Binder design against a YCII-related domain

The target is a YCII-related domain-containing protein from Dermacoccus, and the sequence used may be just one domain of it. The site centres on a beta strand, with neighbouring helices and loops contributing. The binder is a 90-residue minibinder. Nothing here comes from measurement: all structures and outcomes are predicted.

Target sequence: MTIFAVTCTYVDDERRLSARRPARYAWFQELEASGRLLASGQLSGEGMPRGLLLLEAADAGEAARLLDDDPFEVEGVVTQRLIGRWHATLGTWAGRS

Starting binder: SVKEFLRSVLELYFEGDGFAEGIFRRRISDNLTVIFSAVVEDGEFRSEARLEIKGPLTEEEKREARELVEEFEEGVEEFRRELRRRLREQ

The predicted pose of the binder on its target:
């Protein structure tokens, strides 16, 4: 099991985000049910809105291909996306890779 | 930043199990997305830069993409030298 941390930065346009959020939630539920999405959530802070996802994938390329179907990505409201292999060192998820 | 992304991949190589990878994607416009990938494996820092172009680009969009690619190329050269230096110190 290989985990990827994904940071998404979104447009600062709540109307556009809200319009697509229900579809994104449905997509998240599908990924969670198949074991691919381990966690999703918003990141608090200053600046542009951002989200954090933890995905199971074989490599960074597969993670990217999964994310290309994200309703936020399809709508064009994701302005930046960083994918990195996540090495859990301590906590509930440590040692699961 | 692009250089922060590259730094993080390099550091994960030394702090992890000898393999690190990441992808940085920036949507400049509906017609232009810049994608950078980096992998550190077997003592080598490998990288790729791609542009996805869907239509005509403005001069400002071209300039922004060029700046990101330049930052990436500078960062790759910097961190490839750093990787070699740190491996020699082992």
């Amino acid at each position: 099991m290989t985990i990827f941390a994904v940071t998404c930065t979104y447009v600062d346009d709540e109307r556009r985000l809200s319009a697509r959020r229900p579809a994104r939630y449905a997509w998240f539920q599908e990924l969670e049910a198949s074991g691919r999405l381990l966690a999703s959530g918003q990141l608090s802070g200053e600046g542009m809105p951002r989200g954090l996802l933890l995905l199971e994938a074989a490599d960074a390329g597969e993670a990217a291909r999964l994310l290309d179907d994200d309703p936020f990505e399809v709508e064009g409201v994701v302005t930046q996306r960083l994918i990195g292999r996540w090495h859990a060192t301590l906590g509930t998820w440590a040692g699961r890779s | 930043s692009v250089k922060e992304f590259l730094r993080s991949v390099l550091e994960l190589y030394f702090e992890g199990d000898g393999f690190a990878e990441g992808i940085f994607r920036r949507r400049i416009s509906d017609n232009l997305t810049v994608i950078f990938s980096a992998v550190v494996e077997d003592g080598e820092f490998r990288s790729e830069a791609r542009l996805e172009i869907k239509g005509p680009l403005t001069e400002e969009e071209k300039r922004e993409a060029r700046e990101l690619v330049e930052e990436f190329e500078e960062g790759v050269e910097e961190f490839r030298r750093e990787l070699r230096r740190r491996l020699r110190e082992q």

The binder's first strand pairs with the target's strand. Binder Glu21, Ile23, Arg25 and Arg27 form backbone hydrogen bonds with target Arg85, Ile83, Arg81 and Thr79, respectively. Each mutant is built from and compared with the incumbent, the best design so far.

As a result of F5L+F19W, predicted affinity decreases sharply. In the incumbent, binder Phe5, in the first helix, rests against target Leu82, and binder Phe19, in a loop, lies against target Arg85. Both swaps stay hydrophobic, but one shrinks the side chain and the other enlarges it, so shape may be the issue. The mutant cannot be placed reliably on the target, and the starting design stays.

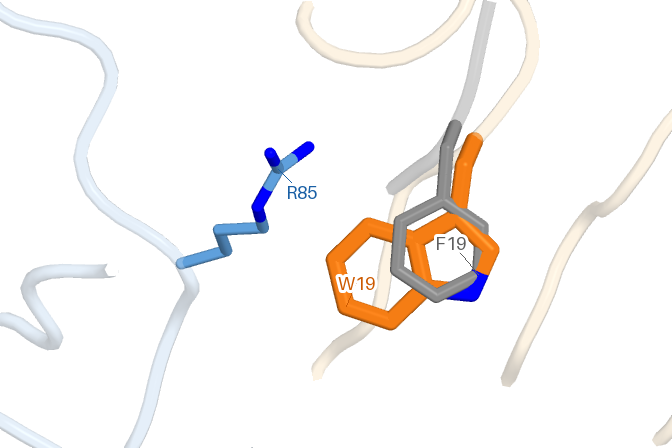
F19W is overlaid on the earlier pose beside target Arg85, with the old side chain gray, the new one orange and the target blue. Dashes in these pictures mark polar contacts in a single prediction; a bond that most other predictions lack is treated as absent in the text.

With G22D+I23F applied, binding is expected to be greatly reduced. On the pairing strand, binder Gly22 grazes target Ile83 and Gly84, while binder Ile23 meets target Ala60. A charged side chain where there was none, beside a bulky ring, could keep the strands apart. No dependable pose emerges to confirm this, and both swaps are dropped.

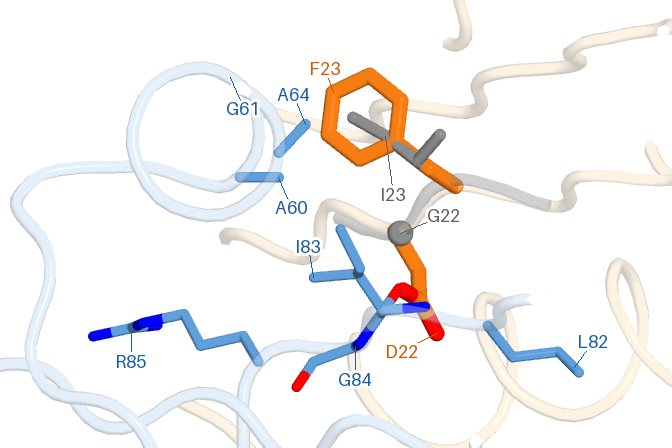
G22D+I23F is overlaid on the earlier pose near target Ala60, Ile83 and Gly84.

The binder carrying F5M+G22L+R27W is predicted to underperform the incumbent by a wide margin. Binder Arg27 forms a salt bridge with target Glu73, which tryptophan cannot do. The mutant also loses the ring beside target Leu82 and adds bulk at binder position 22. Its placement is uncertain, no single swap can be blamed, and it is set aside.

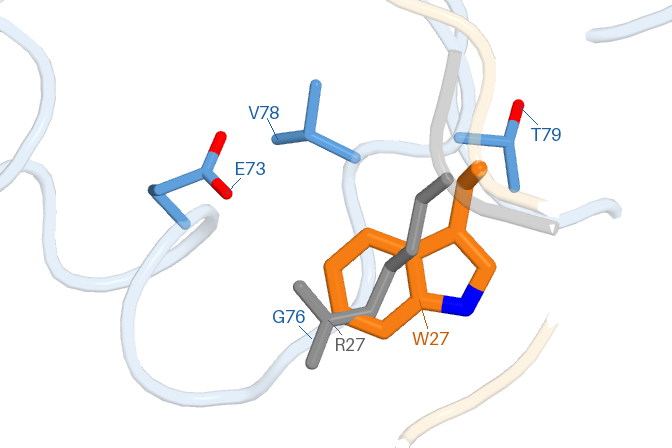
R27W is overlaid on the earlier pose among target Glu73, Gly76, Val78 and Thr79.

Put simply, L12A+R25Q makes the modelled binder stick more tightly. Binder Arg25 pairs with target Glu73 but also sits near the like charge of target Arg81. Neutral Gln25 hydrogen-bonds to both and keeps the backbone bond, plausibly relieving repulsion. In the binder's first helix, Leu12 brushes target Arg85 and His87, and Ala12 only the latter. Binder Phe19 also gains a backbone hydrogen bond to target His87, while binder Glu21 and Ile23 settle against target Arg85 and Ile83, respectively. The swaps share the credit, and this mutant becomes the incumbent.

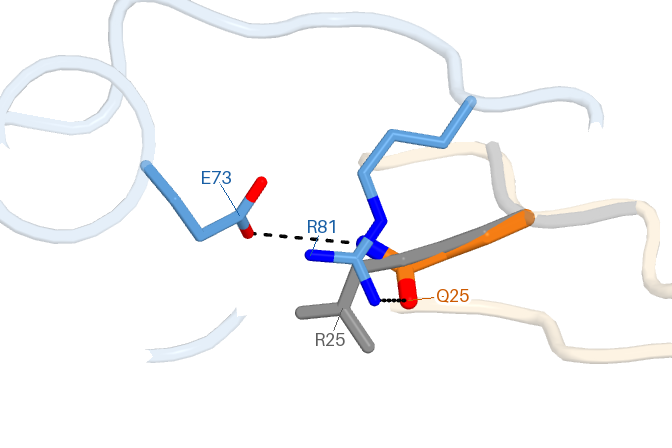
R25Q appears with target Glu73 and Arg81.

If the binder is given E21I+I23L, it is predicted to bind far worse. Binder Glu21 nestles against target Phe4, Asp59, Ala60 and Arg85 and hydrogen-bonds to the backbone of Ala60. An isoleucine side chain cannot make that bond, while leucine shifts the branching at binder position 23. Without a trustworthy pose, the lost bond is only a likely cause. Neither swap is kept.

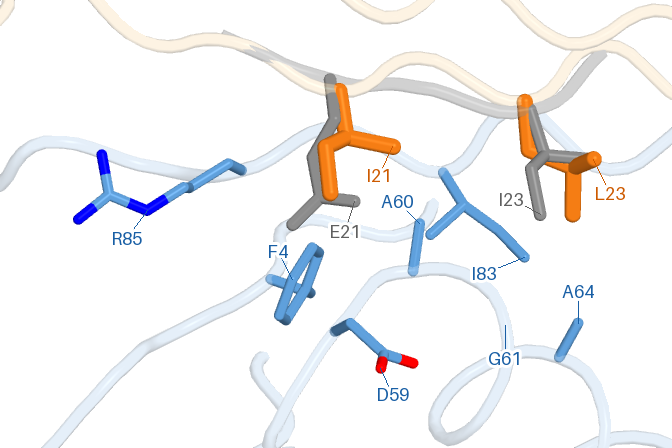
E21I+I23L is overlaid on the earlier pose near target Phe4, Asp59, Ala60 and Ile83.

According to the prediction, E21Q+I23L makes the binder much worse at holding the target. The pose changes: binder Gln21 pairs with target Ile83 instead of Arg85, and binder Leu23 with target Arg81 instead of Ile83. The strand has thus slipped by two residues. Even these conservative swaps disturb the register, suggesting that the original side chains help set it. The incumbent stands.

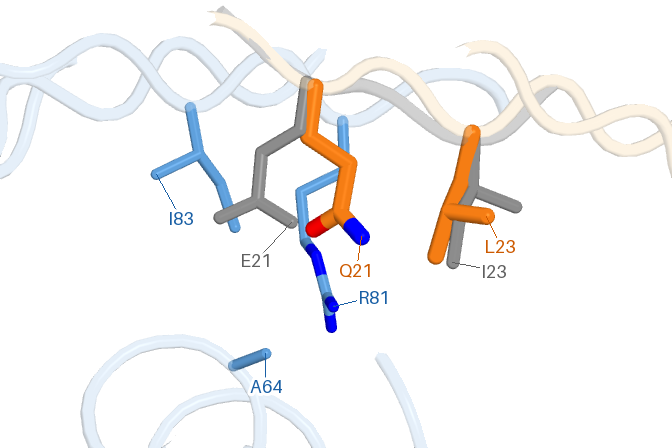
E21Q+I23L appears near target Ala64, Arg81 and Ile83, with the old binder overlaid on the new pose.

As a result of F5W+E21R+G22N, computed affinity falls steeply. The swaps enlarge the ring beside target Leu82, reverse the charge beside target Ala60 and add a side chain near target Gly84. Any of these could disturb the fit, but the bound arrangement is too uncertain to tell. The mutant is discarded.

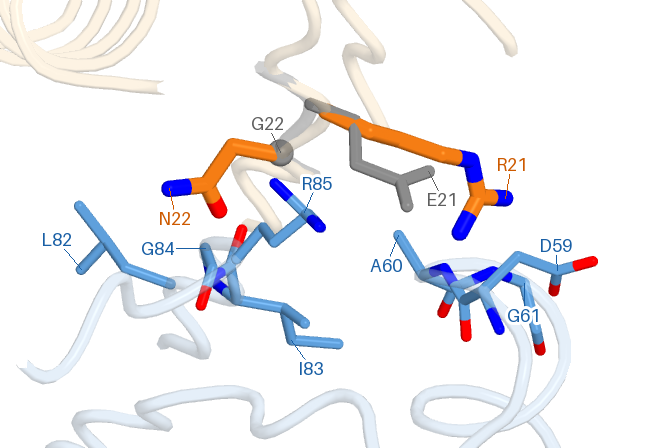
E21R+G22N is overlaid on the earlier pose near target Asp59, Ala60, Gly84 and Arg85.

With F19D+I23W+R26L applied, predicted binding is reduced. Binder Trp23 keeps the isoleucine's contacts and also reaches target Gly61 and Ala64, so a large ring can fit here. However, binder Asp19 loses the backbone hydrogen bonds to target Arg85 and His87, and binder Leu26 merely leans on target Gln80, where arginine made a hydrogen bond. The salt bridge from binder Asp17 to target Arg85 goes too. These polar losses may outweigh the added contact, and the incumbent remains.

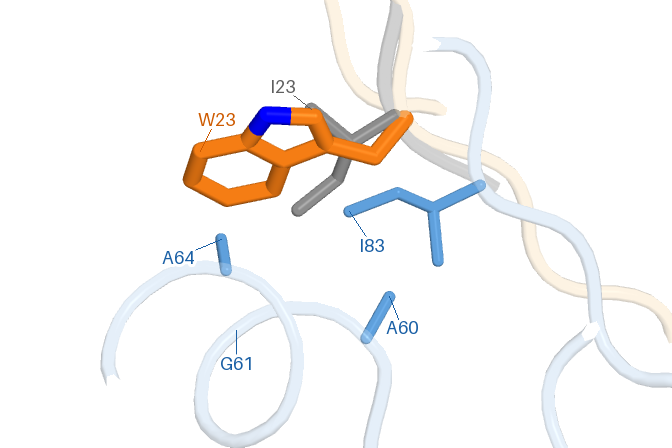
I23W appears with target Ala60, Gly61, Ala64 and Ile83.

The mutant carrying A12V+R27M underperforms the incumbent in modelled binding. It adopts a different pose, with binder Val12 skimming target Leu82, Ile83 and Gly84. Binder Met27 makes no lasting contact, whereas Arg27 holds target Glu73 by charge and Thr79 by its backbone. Releasing this end of the strand may explain the decline, though the valine could contribute. Both swaps are dropped.

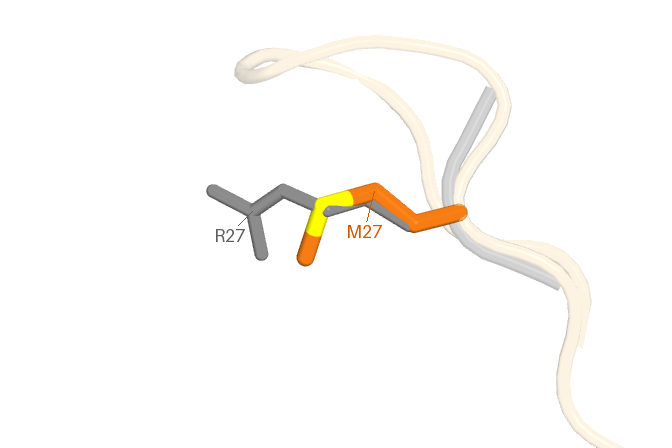
R27M appears with the old binder overlaid on the new pose and no target residue near enough to draw.

Put simply, F19L+E21A is expected to make the binder stick far less tightly. Leucine removes the flat ring against target Arg85, and alanine has no side-chain group to hydrogen-bond with the backbone of target Ala60. The latter loss fits the earlier results at binder position 21, but no convincing pose is found. The incumbent is unchanged.

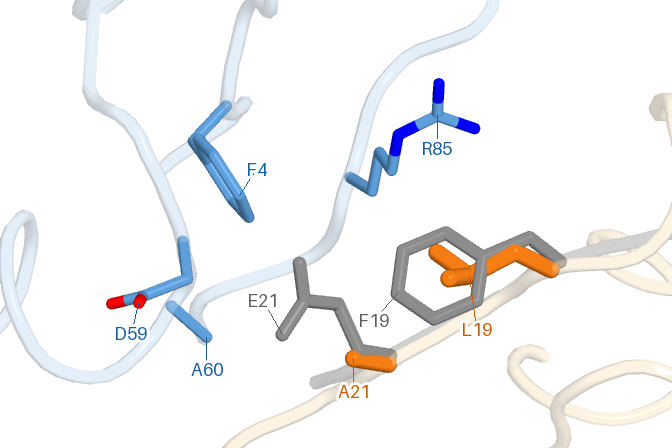
F19L+E21A is overlaid on the earlier pose near target Phe4, Asp59, Ala60 and Arg85.

If the binder is given E21R+I23M, the prediction is that it binds much worse. The register slips as it does with E21Q+I23L: binder Arg21 pairs with target Ile83, and binder Met23 with target Arg81. Backbone hydrogen bonds can form in either alignment, so side chains presumably decide between them. This mutant is not kept.

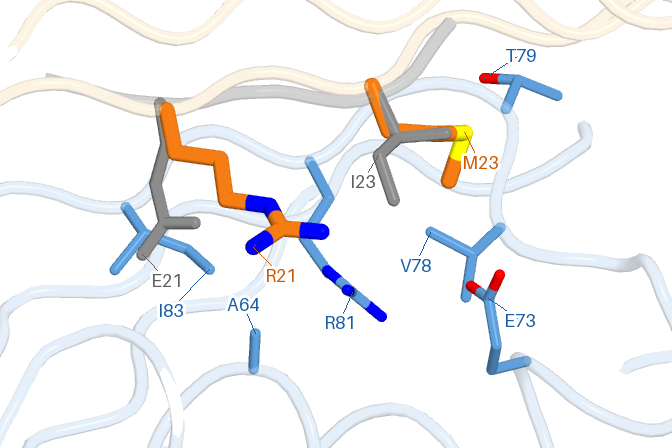
E21R+I23M appears near target Glu73, Arg81 and Ile83, with the old binder overlaid on the new pose.

According to the prediction, G22D+F24L+R27E makes the binder far worse at holding the target. Binder Phe24 covers target Gln80 and Leu82, and leucine offers less surface. Binder Glu27 would face the like charge of target Glu73, and binder Asp22 might crowd the paired strands. These remain guesses, since the mutant has no reliable placement. The incumbent carries on.

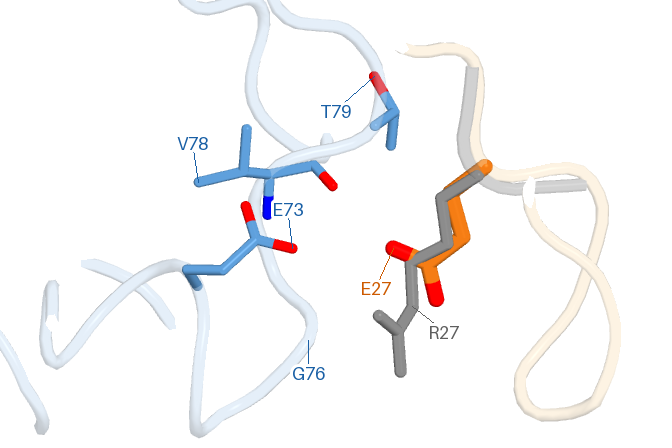
R27E is overlaid on the earlier pose among target Glu73, Gly76, Val78 and Thr79.

As a result of F19E+T33I, predicted affinity increases. Where binder Phe19 lies against target Arg85, Glu19 forms a salt bridge, and it keeps the backbone hydrogen bond to target His87. Glutamate's extra length may explain why it makes a bridge that the earlier aspartate does not. Binder Glu21 no longer presses against target Arg85. On the binder's second strand, Ile33 lightly touches target Glu73, where threonine has no stable contact. The bridge is a plausible cause, but the swaps are not tested separately. Both enter the new incumbent.

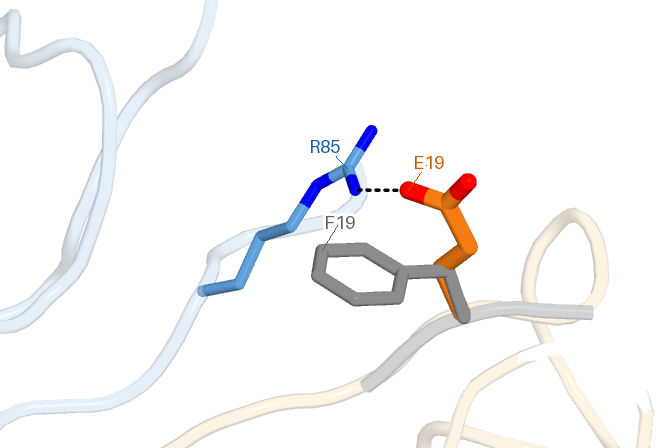
F19E appears with target Arg85.

With S8D+A20G+R84Y applied, binding is computed to be enhanced. Binder positions 8 and 84, in the first and second helices, make no persistent target contact before or after. On the pairing strand, binder Gly20 gives up alanine's faint touch on target His87. The contacts do not explain the gain. All three swaps are carried forward.

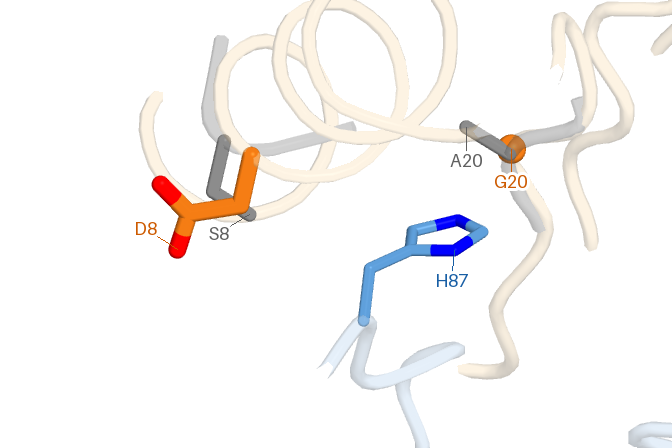
S8D+A20G appears with target His87.

Carrying E21R+I23M on this updated background, the binder is predicted to fall far short of the incumbent. This time the register holds, and binder Met23 keeps the isoleucine's contacts while adding target Ala64. Binder Arg21 retains only its backbone bond to target Arg85, losing the hydrogen bond to Ala60 and the contacts with Phe4, Asp59 and Ala60. This suggests that the glutamate matters even when the strands stay aligned. The swaps are dropped.

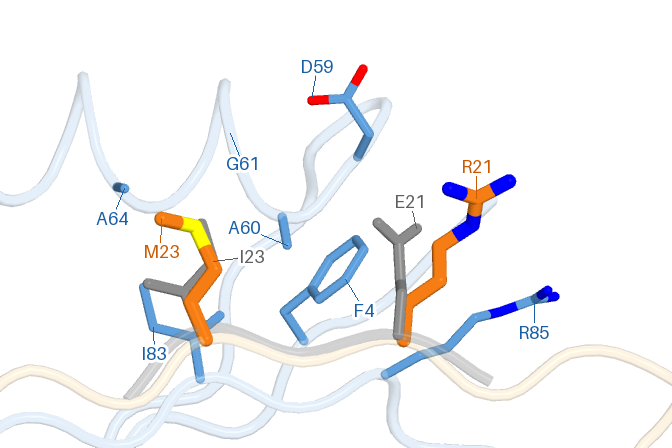
E21R+I23M appears with target Phe4, Asp59, Ala60, Ala64, Ile83 and Arg85.

Put simply, G16N+E21F+R27H makes the modelled binder stick much less tightly. Binder Asn16, in a loop, meets target His87 more fully than glycine does. Yet binder Phe21 only rests on target Ala60, without the glutamate's hydrogen bonds. Binder His27 stays paired with target Thr79 and touches Val78, but lacks the salt bridge to Glu73. Hydrogen bonds from binder Glu19 to target His87 and binder Gln25 to target Glu73 also vanish. These losses probably add up, and the incumbent stays.

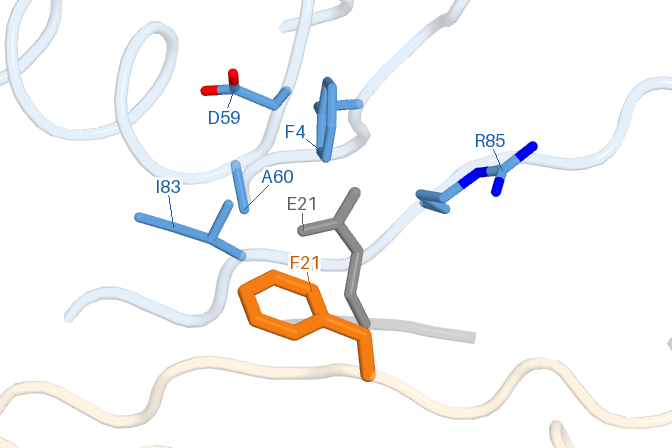
E21F appears with target Phe4, Asp59, Ala60, Ile83 and Arg85.

The best design overall carries S8D+L12A+F19E+A20G+R25Q+T33I+R84Y. It is predicted to bind far better than the starting design, and its interface is modelled with confidence.

Final binder: SVKEFLRDVLEAYFEGDGEGEGIFQRRISDNLIVIFSAVVEDGEFRSEARLEIKGPLTEEEKREARELVEEFEEGVEEFRRELYRRLREQ

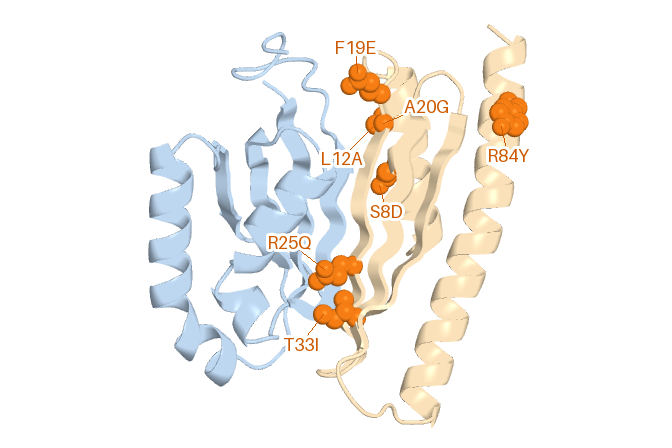
The final complex has the target in pale blue, the binder in pale orange and the side chains that differ from the start as orange spheres.

Against this target, the predictions favor a binder strand paired along target Thr79 to Arg85, with polar side chains securing both ends. They favor glutamate at binder position 21, reaching the backbone of target Ala60, and arginine at binder position 27, bridging to target Glu73. In between, the favored binder has glycine at 22, hydrophobic Ile23 against target Ala60 and Ile83, aromatic Phe24 over target Gln80 and Leu82, and Arg26 hydrogen-bonded to target Gln80. Neutral, polar binder Gln25 appears to suit the opposite charges of target Glu73 and Arg81, while acidic binder Glu19 complements target Arg85.

The predictions disfavor replacing binder Glu21, even with glutamine, adding a side chain at binder Gly22, or removing the positive charge of binder Arg27. Because every mutant combines swaps, each of these preferences is an inference. Taken together, they favor keeping the strand's register, hydrogen bonds and end charges over trading them for more hydrophobic contact.